# A Nanobody on a YcgL-Domain Protein: A Study in Loop and Helix Recognition

## The target and its site

The target was the YcgL domain-containing protein CODIS_04590, a small protein of which the sequence shown may be a single domain.

Target sequence: MTESGLPCWIYRSPRKDEMYLYITREDDFSCVPEALLQRFGNPVRVMEITLTEQRTLAREDIRLVMANLISQGFHLQMPPKMDVDLYLGD

The binder was a nanobody, a single antibody domain that reads its target mainly through three loops, CDR1 to CDR3.

Starting binder sequence: QVQLVESGGGLVQAGGSLRLSCAASGRTSSIEIVGWFRQAPGKEREFVAAILWDSDFTYYADSVKGRFTISRDNAKNTVYLQMNSLKPEDTAVYYCAARPKGSSRTYGGGFHYWGQGTQVTVSS

Folding the sequences together gives this model.
Amino acid sequence: MTESGLPCWIYRSPRKDEMYLYITREDDFSCVPEALLQRFGNPVRVMEITLTEQRTLAREDIRLVMANLISQGFHLQMPPKMDVDLYLGD
Amino acid sequence: QVQLVESGGGLVQAGGSLRLSCAASGRTSSIEIVGWFRQAPGKEREFVAAILWDSDFTYYADSVKGRFTISRDNAKNTVYLQMNSLKPEDTAVYYCAARPKGSSRTYGGGFHYWGQGTQVTVSS
């Protein structure tokens, strides 16, 4: 029986706190750019979830996550304020 | 090794309907997801709708929800886009695209296979 949502596996980075990687096939990081994986480190599985447009994510827009998974096969969740911290010194 | 051929485009009055077809051939068992994209002159290509090859999951861009329906006929290896209540802003070249299943880094993600496109023109 097929599920009525987009299957998703979420991994955390062992190198960057609160950085998560979403993919559509368990342990299959073939859609993730090599450079990103180098910086991310060995992914640590956090959870399996089935995404629907009605699901609420704590810190991400569900529509953006689904669009990224569909268009490129992965979604990278950045830590809060990471981009702001990087640009504050400029 | 997957080929995609679109058909069904044409000229239609606003409020009308068209059904696009995307026939897949080659190693179709390797397909994970099929999507429709469109590109109007002078604009960037935009996502329209997608369907998983092996399930009933579908996803639509907000601009077409409730008007367009994506479906699949497994016996014919064909994906359809039923477009109803067409508007002049739907005028574009429509492309079918497919992302292969992969456990290797060879594909790198995204939609790898693309059709040639079919023109849809909606007159006011």

Numbering runs sequentially along each chain and is not an antibody scheme. Structures and shifts in binding alike were computed by a model, never measured at the bench.

The site combined a helix (the target's Arg63 to Gln72), a short strand at Leu6 and Pro7, and a loop from Thr24 to Pro33. In the starting design, CDR2 lay against the helix and strand, while CDR3 ran along the loop and the helix end. CDR1 supplied Glu32, hydrogen-bonded to the target's Thr24, and Ile33, packed on its Ile70. In each trial mutations were made to the best design so far, called the reference.

## The CDR2 face and the arginines of CDR3

**Trial 1** combined two CDR2 mutations, L52M and Y59R, and was expected to weaken the complex with the target; the reference was retained. The binder's Tyr59 had packed on the target's Glu53, Met66 and Ile70, and its side chain had hydrogen-bonded to the backbone of Arg63. Leu52 had only grazed Leu6 and Pro7. The model could not place the variant with confidence, so its new contacts are unknown. A likely factor was the loss of an aromatic ring from a largely nonpolar patch.

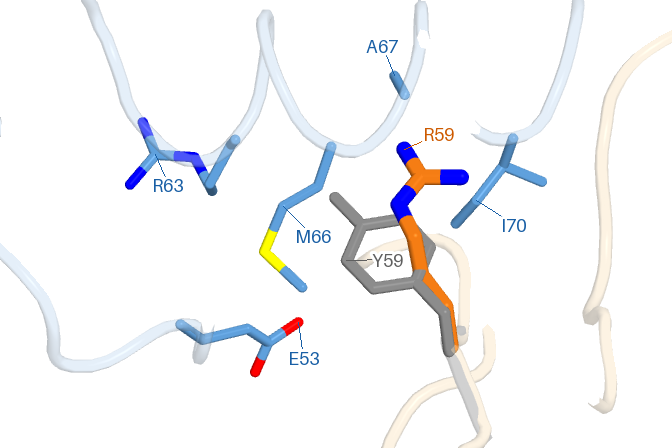
Close-up of Y59R laid onto the earlier pose, with the old side chain gray, the new one orange and the target's Glu53, Arg63, Met66, Ala67 and Ile70 blue. Only one of the repeated predictions is pictured each time, with dashes for its possible hydrogen bonds; some don't hold up in repeat predictions, and the text doesn't count them.

Trial 2 brought together A50P and F57Y in CDR2 with R105T and G110R in CDR3. Judged against the reference, the set conferred much diminished binding in the prediction, and it was set aside. Phe57 had packed on the target's Gly5, Leu6 and Met66. Arg105 had hydrogen-bonded through its side chain to the backbone of Phe29 and packed on Glu34. Ala50 and Gly110 had made only marginal contacts, with Ile70 and with Ser71 and Gln72. No dependable arrangement emerged for the variant. Loss of the arginine's charge beside Glu34 may have contributed, though four changes came at once.

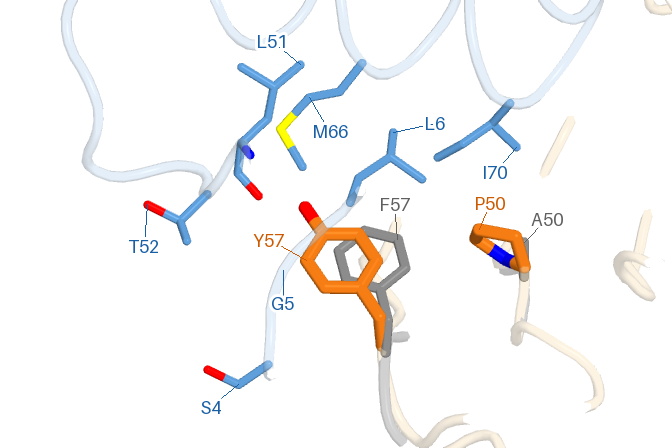
Close-up of F57Y and A50P laid onto the earlier pose, with the target's Ser4, Gly5, Leu6, Leu51, Thr52, Met66 and Ile70.

Trial 3 joined S55W in CDR2 to R105G, G108F and F111S in CDR3. With these mutations the binder was expected to bind far less tightly, and the reference stood. Ser55 and Gly108 had made no lasting contact with the target, whereas Phe111 had packed on its Ser71 and Arg105 had held the Phe29 backbone. The variant's placement was again uncertain. Replacing Phe111 with small, polar serine probably cost contact surface, but its share of the loss cannot be separated.

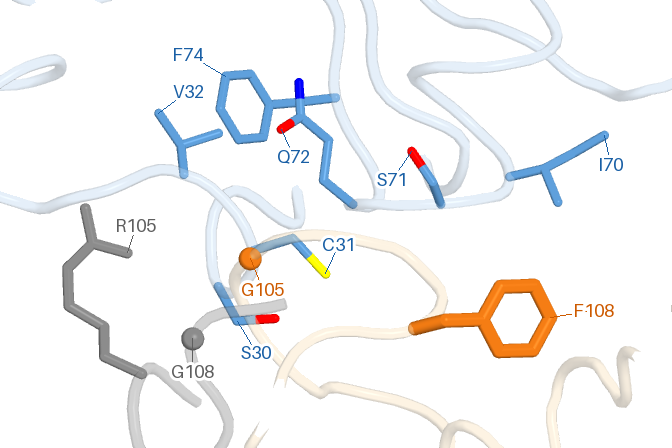
Close-up of R105G and G108F laid onto the earlier pose, with the target's Ser30, Cys31, Val32, Ile70, Ser71, Gln72 and Phe74.

Trial 4 placed D56S in CDR2 alongside R99L, S104Q and G109L in CDR3. Affinity annotation (D56S, R99L, S104Q, G109L): a large predicted decline from the reference, which was kept. The side chain of Arg99 had hydrogen-bonded to the backbone of the target's Leu69 and Ile70. The other three residues had only brushed the target, at Ser4, Ser30 and Gln72 respectively. The model offered no trustworthy pose for the variant. Leucine's side chain cannot form hydrogen bonds, which plausibly hurt at position 99.

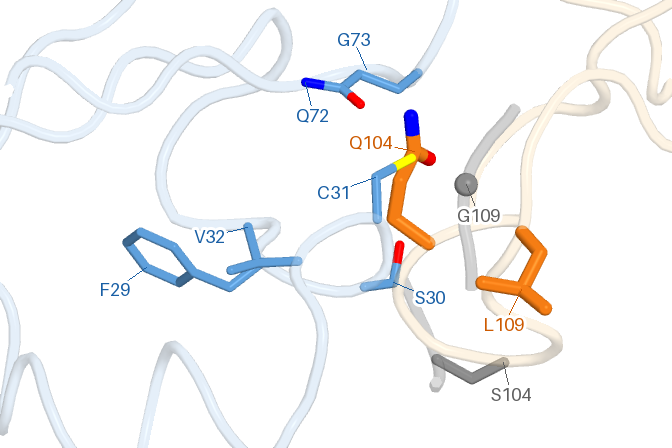
Close-up of G109L and S104Q laid onto the earlier pose, with the target's Phe29, Ser30, Cys31, Val32, Gln72 and Gly73.

## Position 59 and the glycine-rich stretch of CDR3

Trial 5 paired two CDR2 mutations, S55G and Y59L. On this prediction, they would make binding weaker, and they were not carried forward. Ser55 had no steady partner on the target. Tyr59 still had its packing on Glu53, Met66 and Ile70 and its side-chain hydrogen bond to the Arg63 backbone. The variant could not be positioned reliably. Leucine is nonpolar but has neither an aromatic ring nor a hydroxyl, a probable handicap here.

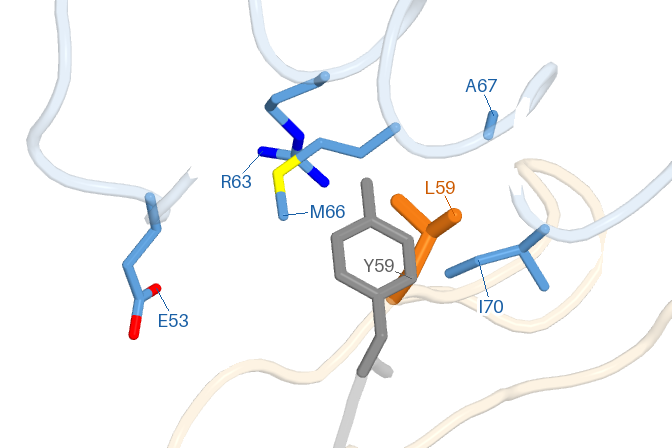
Close-up of Y59L, with the target's Glu53, Arg63, Met66, Ala67 and Ile70.

Trial 6 set L52F and D54E in CDR2 beside G108L and G110D in CDR3. In the model's estimate, the combination appeared to compromise binding, and the reference remained. Leu52 had touched the target's Leu6 and Pro7 lightly, and Gly110 had done the same at Ser71 and Gln72. Asp54 and Gly108 had no lasting contacts. The variant's own contacts could not be read with confidence, and those of the reference do not explain the decline.

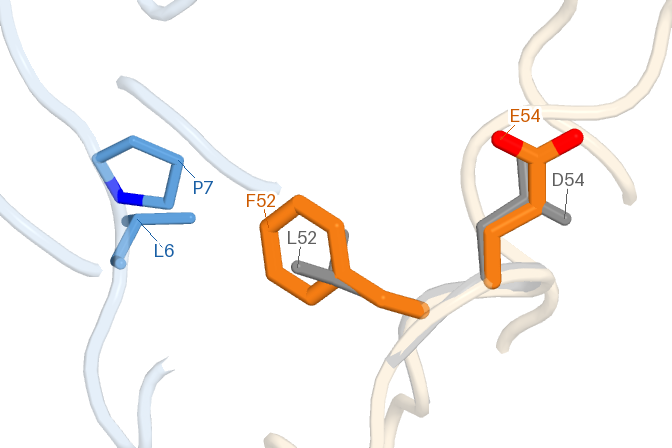
Close-up of L52F and D54E laid onto the earlier pose, with the target's Leu6 and Pro7.

Trial 7 tested R105W with G110S, both in CDR3. This pair was expected to weaken the complex with the target, so the reference was unchanged. Arg105 had bonded to the Phe29 backbone and lain against the acidic Glu34 of the target; Gly110 had made slight contact with Ser71 and Gln72. The new arrangement was unresolved. Tryptophan brings size and aromaticity but no positive charge, and that missing charge may have mattered near Glu34.

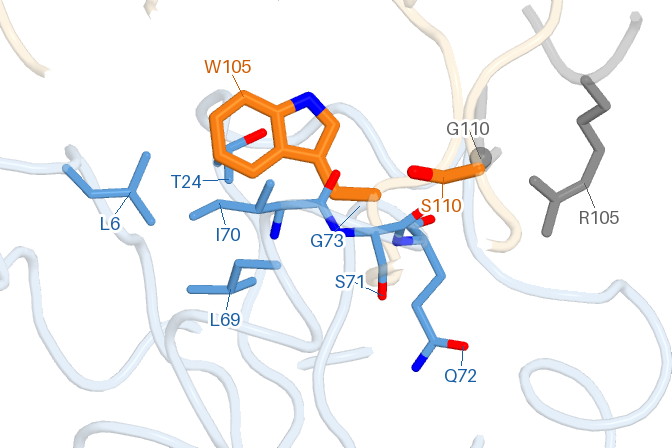
Close-up of R105W and G110S laid onto the earlier pose, with the target's Leu6, Thr24, Leu69, Ile70, Ser71, Gln72 and Gly73.

## The two ends of CDR3 and the helix

Trial 8 introduced S103A and F111Y in CDR3. Judged against the reference, the pair conferred improved binding in the prediction, and both mutations entered the new reference. Ser103 had barely met the target's Ser30; Ala103 hydrogen-bonded to it through its own backbone. At position 111, packing on Ser71 gave way to a side-chain hydrogen bond to the backbone of Ile70. Tyrosine's hydroxyl, absent from phenylalanine, likely helped, but the two mutations were not tested apart.

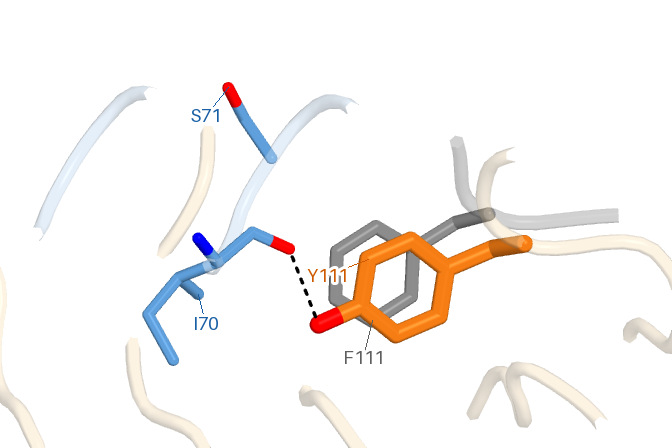
Close-up of F111Y, with the target's Ile70 and Ser71.

Trial 9 changed both CDR3 arginines, through R99W and R105I. With them, the binder was expected to bind far less tightly, and the reference was kept. Arg99 had bonded to the backbone of the target's Leu69 and Ile70. Arg105 had bonded to the backbone of Phe29 and Val32 and packed on Ser30 and Glu34. No firm pose was available for the variant. Removing two positive, hydrogen-bonding side chains together is a plausible cause.

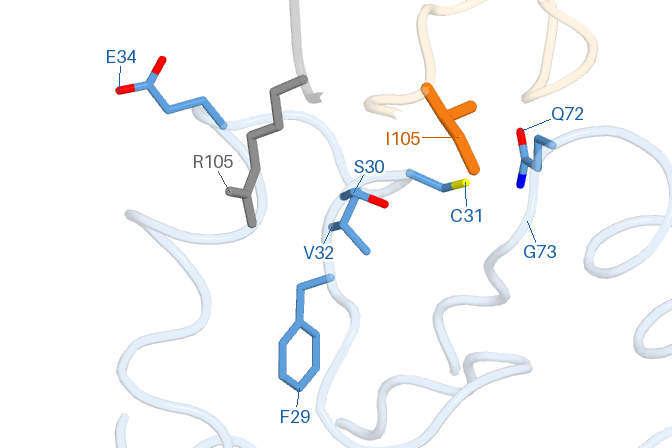
Close-up of R105I laid onto the earlier pose, with the target's Phe29, Ser30, Cys31, Val32, Glu34, Gln72 and Gly73.

Trial 10 combined Y59W in CDR2 with G108H in CDR3. Affinity annotation (Y59W, G108H): a predicted improvement over the reference, which now took up both. Tyr59 had bonded to the Arg63 backbone and packed on the target's Met66, Ala67 and Ile70. Trp59 gave up that hydrogen bond but packed on Glu53, Arg63, Met66, Ala67 and Ile70. Position 108 had no steady contact before or after. Elsewhere, Phe57 gained packing on Ile70 and Arg99 on Cys31. The larger aromatic surface of tryptophan probably favored the helix.

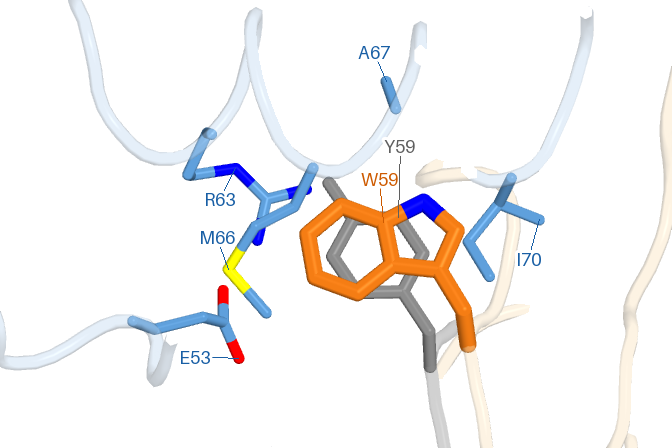
Close-up of Y59W, with the target's Glu53, Arg63, Met66, Ala67 and Ile70.

## CDR1 beside Thr24, and the CDR3 loop

Trial 11 paired E32Y in CDR1 with G110V in CDR3. On this prediction, the pair would make binding much weaker, and it was rejected. Glu32 had hydrogen-bonded to the target's Thr24 and packed on Arg25. Tyr32 kept the Arg25 packing and bonded to the Thr24 backbone, while Val110 packed on Cys31, Gln72 and Gly73, where glycine had scarcely made contact. Arg99, however, lost its bonds to the Leu69 and Ile70 backbone and its packing on Cys31, gaining only a bond to Thr24. That lost polar anchoring may explain the decline.

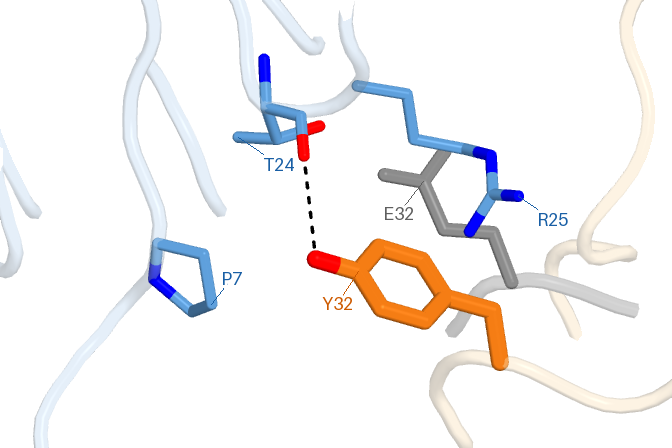
Close-up of E32Y, with the target's Pro7, Thr24 and Arg25.

Trial 12 joined W59Y in CDR2 to A103V, Y107E and H108G in CDR3. By the model's reckoning, the set appeared to compromise binding, and the reference held. Tyr59 recovered the bond to the Arg63 backbone but lost packing on Glu53 and Arg63. Val103 gained a backbone hydrogen bond to the target's Ser30. Tyr107 had packed on Ser30 and Cys31, but Glu107 made no steady contact; position 108 had none either way. The smaller aromatic surface at positions 59 and 107 together may account for the loss.

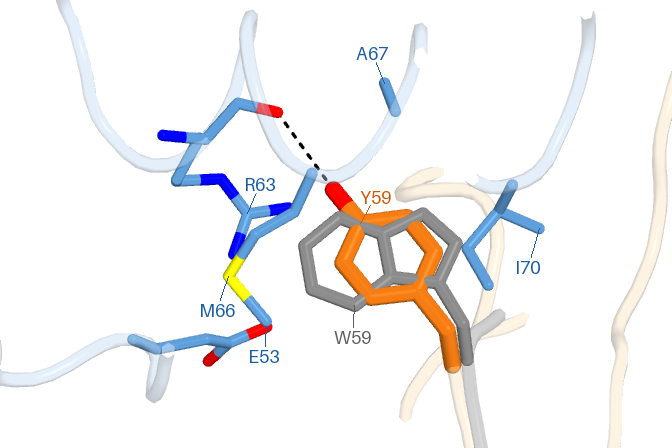
Close-up of W59Y, with the target's Glu53, Arg63, Met66, Ala67 and Ile70.

Trial 13 combined E32Y in CDR1, T58R in CDR2, and S104G and G110V in CDR3. The set was expected to strengthen the complex with the target, and all four mutations were carried forward. Tyr32 and Val110 contacted the target much as they had in trial 11. Arg58 found no steady partner, but Gly104 formed backbone-to-backbone hydrogen bonds with Asp27 and Phe29, where Ser104 had no lasting contact. Arg99 lost its bond to the Ile70 backbone but gained one to Thr24. Since trial 11 had tested E32Y and G110V against the same reference, T58R and S104G together made the difference. Glycine's lack of a side chain may have eased the backbone pairing.

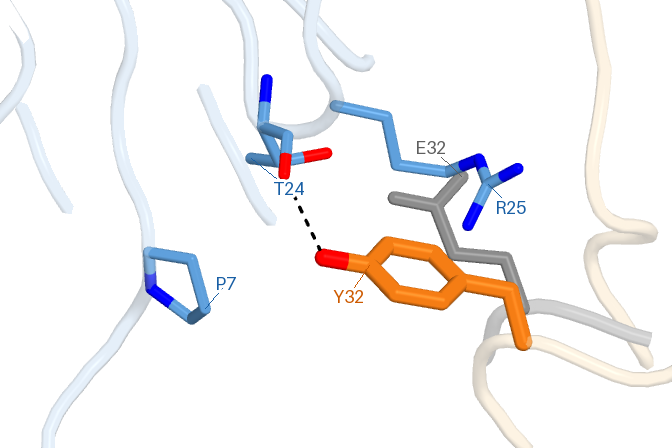
Close-up of E32Y, with the target's Pro7, Thr24 and Arg25.

Trial 14 made Y32H in CDR1 and V110P in CDR3. Judged against the reference, the pair conferred improved binding in the prediction, and both were adopted. His32 bonded to the Thr24 side chain rather than its backbone and still packed on Arg25. Pro110 kept packing on the target's Gln72 but not on Cys31. Arg99 regained its bond to the Ile70 backbone, Gly102 gained a backbone bond to Arg25, and His108 bonded to Ser30. Ala103 lost its bond to Asp28, and Arg105 its packing on Phe29. The added polar contacts probably outweighed the losses.

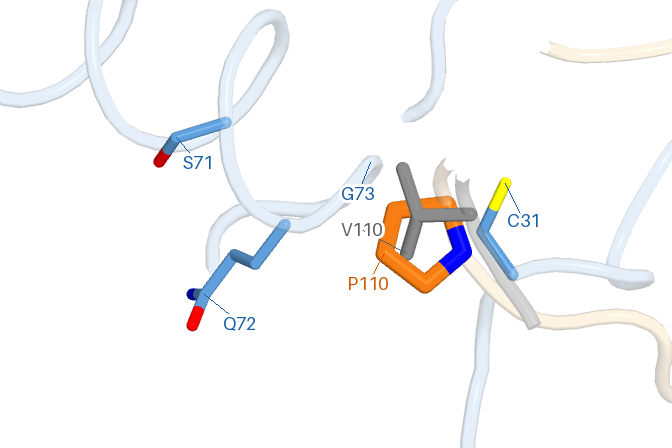
Close-up of V110P, with the target's Cys31, Ser71, Gln72 and Gly73.

## The CDR3 crest and the CDR2 floor

Trial 15 tested R105T with Y107E in CDR3. With these mutations the binder was expected to bind less tightly, and neither was kept. Arg105 now packed on the target's Leu37 and Asn42 and bonded to Asn42, while Tyr107 packed on Cys31, Val32 and Pro33. Both replacements lacked steady contacts, and the backbone bonds of Gly102 to Arg25 and of Gly104 to Asp27 and Phe29 disappeared. A charged glutamate was probably a poor substitute for an aromatic ring on that mostly nonpolar patch.

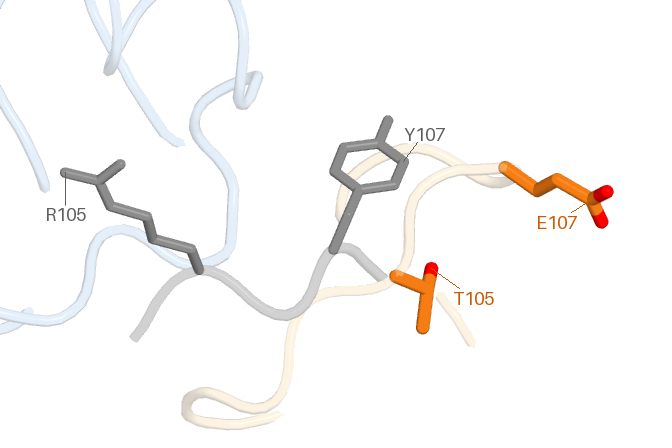
Close-up of R105T and Y107E, with the old binder laid onto the new pose and no target residue near enough to be drawn.

Trial 16 paired L52F with D56E, both in CDR2. Affinity annotation (L52F, D56E): no predicted departure from the reference, which was left as it was. Position 52 packed on the target's Leu6 and Pro7 before and after, and position 56 made the same slight contact with Ser4. Both swaps preserved the character of the side chain, one nonpolar and the other acidic, which fits the flat result.

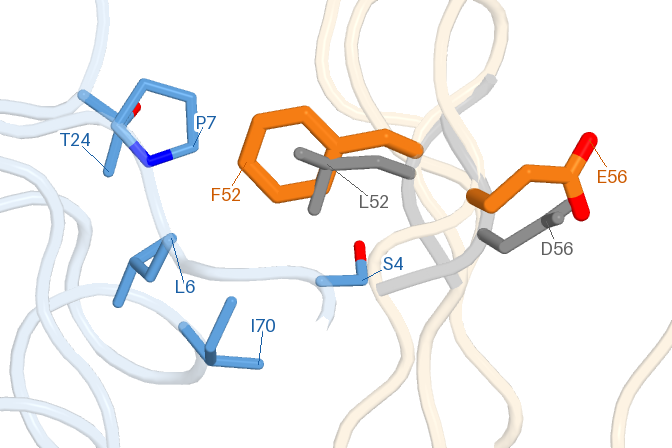
Close-up of L52F and D56E, with the target's Ser4, Leu6, Pro7, Thr24 and Ile70.

Trial 17 combined G102N and A103Y in CDR3. On this prediction, they would make binding no different, and the reference stayed in place. Gly102 had formed backbone bonds to the target's Arg25 and Asp28. Asn102 kept the one to Asp28 and added a hydrogen bond to Ser30 and packing on it. Tyr103 bonded to Arg25, where Ala103 had only skimmed Asp27 and Asp28. Arg105 gained packing on Phe29, but His108 lost its bond to Ser30. The polar gains and losses seem to have roughly balanced.

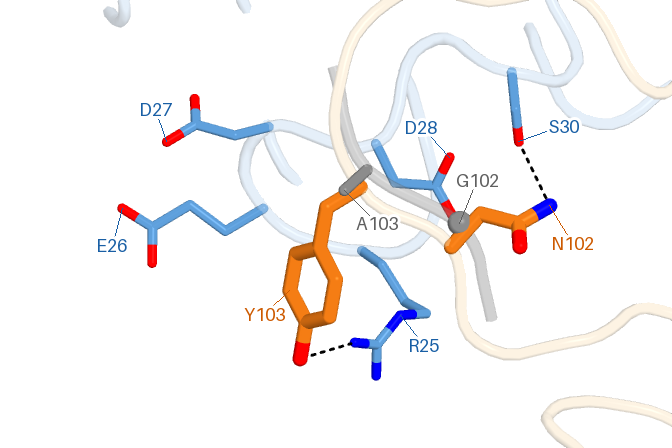
Close-up of G102N and A103Y, with the target's Arg25, Glu26, Asp27, Asp28 and Ser30.

Trial 18 joined F57T in CDR2 to R105M in CDR3. In the model's assessment, the pair appeared to compromise binding severely, and the reference was retained. Phe57 had packed on the target's Ser4, Gly5, Leu6, Met66 and Ile70, and Arg105 on Leu37 and Asn42, with a bond to Asn42. The variant had no pose worth interpreting. Small, polar threonine probably could not replace the broad contact of phenylalanine, although R105M may share the blame.

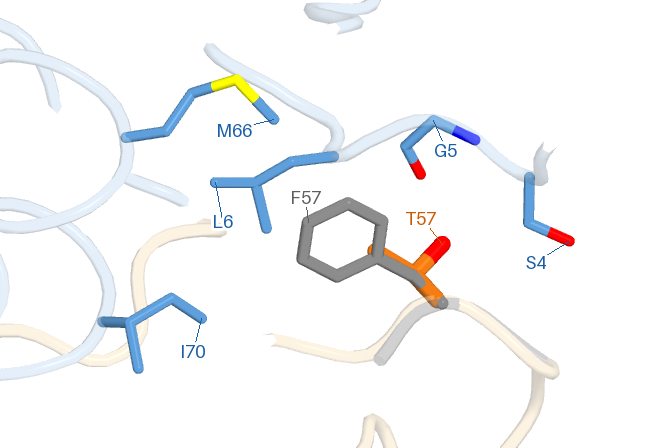
Close-up of F57T laid onto the earlier pose, with the target's Ser4, Gly5, Leu6, Met66 and Ile70.

## The assembled interface

The overall best was the design adopted in trial 14, predicted to bind far better than the start. It carried E32H, T58R, Y59W, S103A, S104G, G108H, G110P and F111Y.

Final binder sequence: QVQLVESGGGLVQAGGSLRLSCAASGRTSSIHIVGWFRQAPGKEREFVAAILWDSDFRWYADSVKGRFTISRDNAKNTVYLQMNSLKPEDTAVYYCAARPKGAGRTYHGPYHYWGQGTQVTVSS

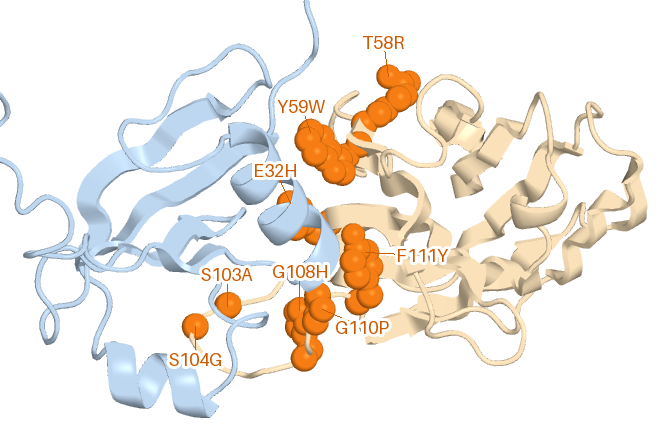
The whole final complex, with the target pale blue, the binder pale orange and the side chains that differ from the start shown as orange spheres.

## What this target wants from a binder

The predictions favored broad aromatic side chains against the target's helix and strand. At position 59, tryptophan was in the best design, while arginine, leucine and a return to tyrosine each came with a decline. Phenylalanine at 57 belonged to every reference; tyrosine and threonine there accompanied large losses. None of these changes was tested alone.

In CDR3, the predictions favored keeping arginine at 99 and 105. Every trial that replaced either one declined, whether the newcomer was small, nonpolar or aromatic, though always with partner mutations. Tyrosine suited 107, where glutamate twice accompanied a loss, and 111, where its hydroxyl reached the Ile70 backbone. Glycine at 104 is a sound choice for pairing with the target's Asp27 and Phe29, although its benefit was not separated from that of T58R.

Position 32 favored a side chain able to hydrogen-bond at Thr24, with histidine in the best design. Position 110 depended on context: valine appeared in both a losing and a winning set, proline in the best, and arginine, aspartate and serine only in declines. L52F with D56E, and G102N with A103Y, were tolerated without predicted gain. The framework's Lys65, in a salt bridge with the target's Glu53, was never varied and is best left alone.

The main things to avoid, on these predictions, are trading the aromatic residues of CDR2 for small or charged ones, and stripping CDR3 of its arginines.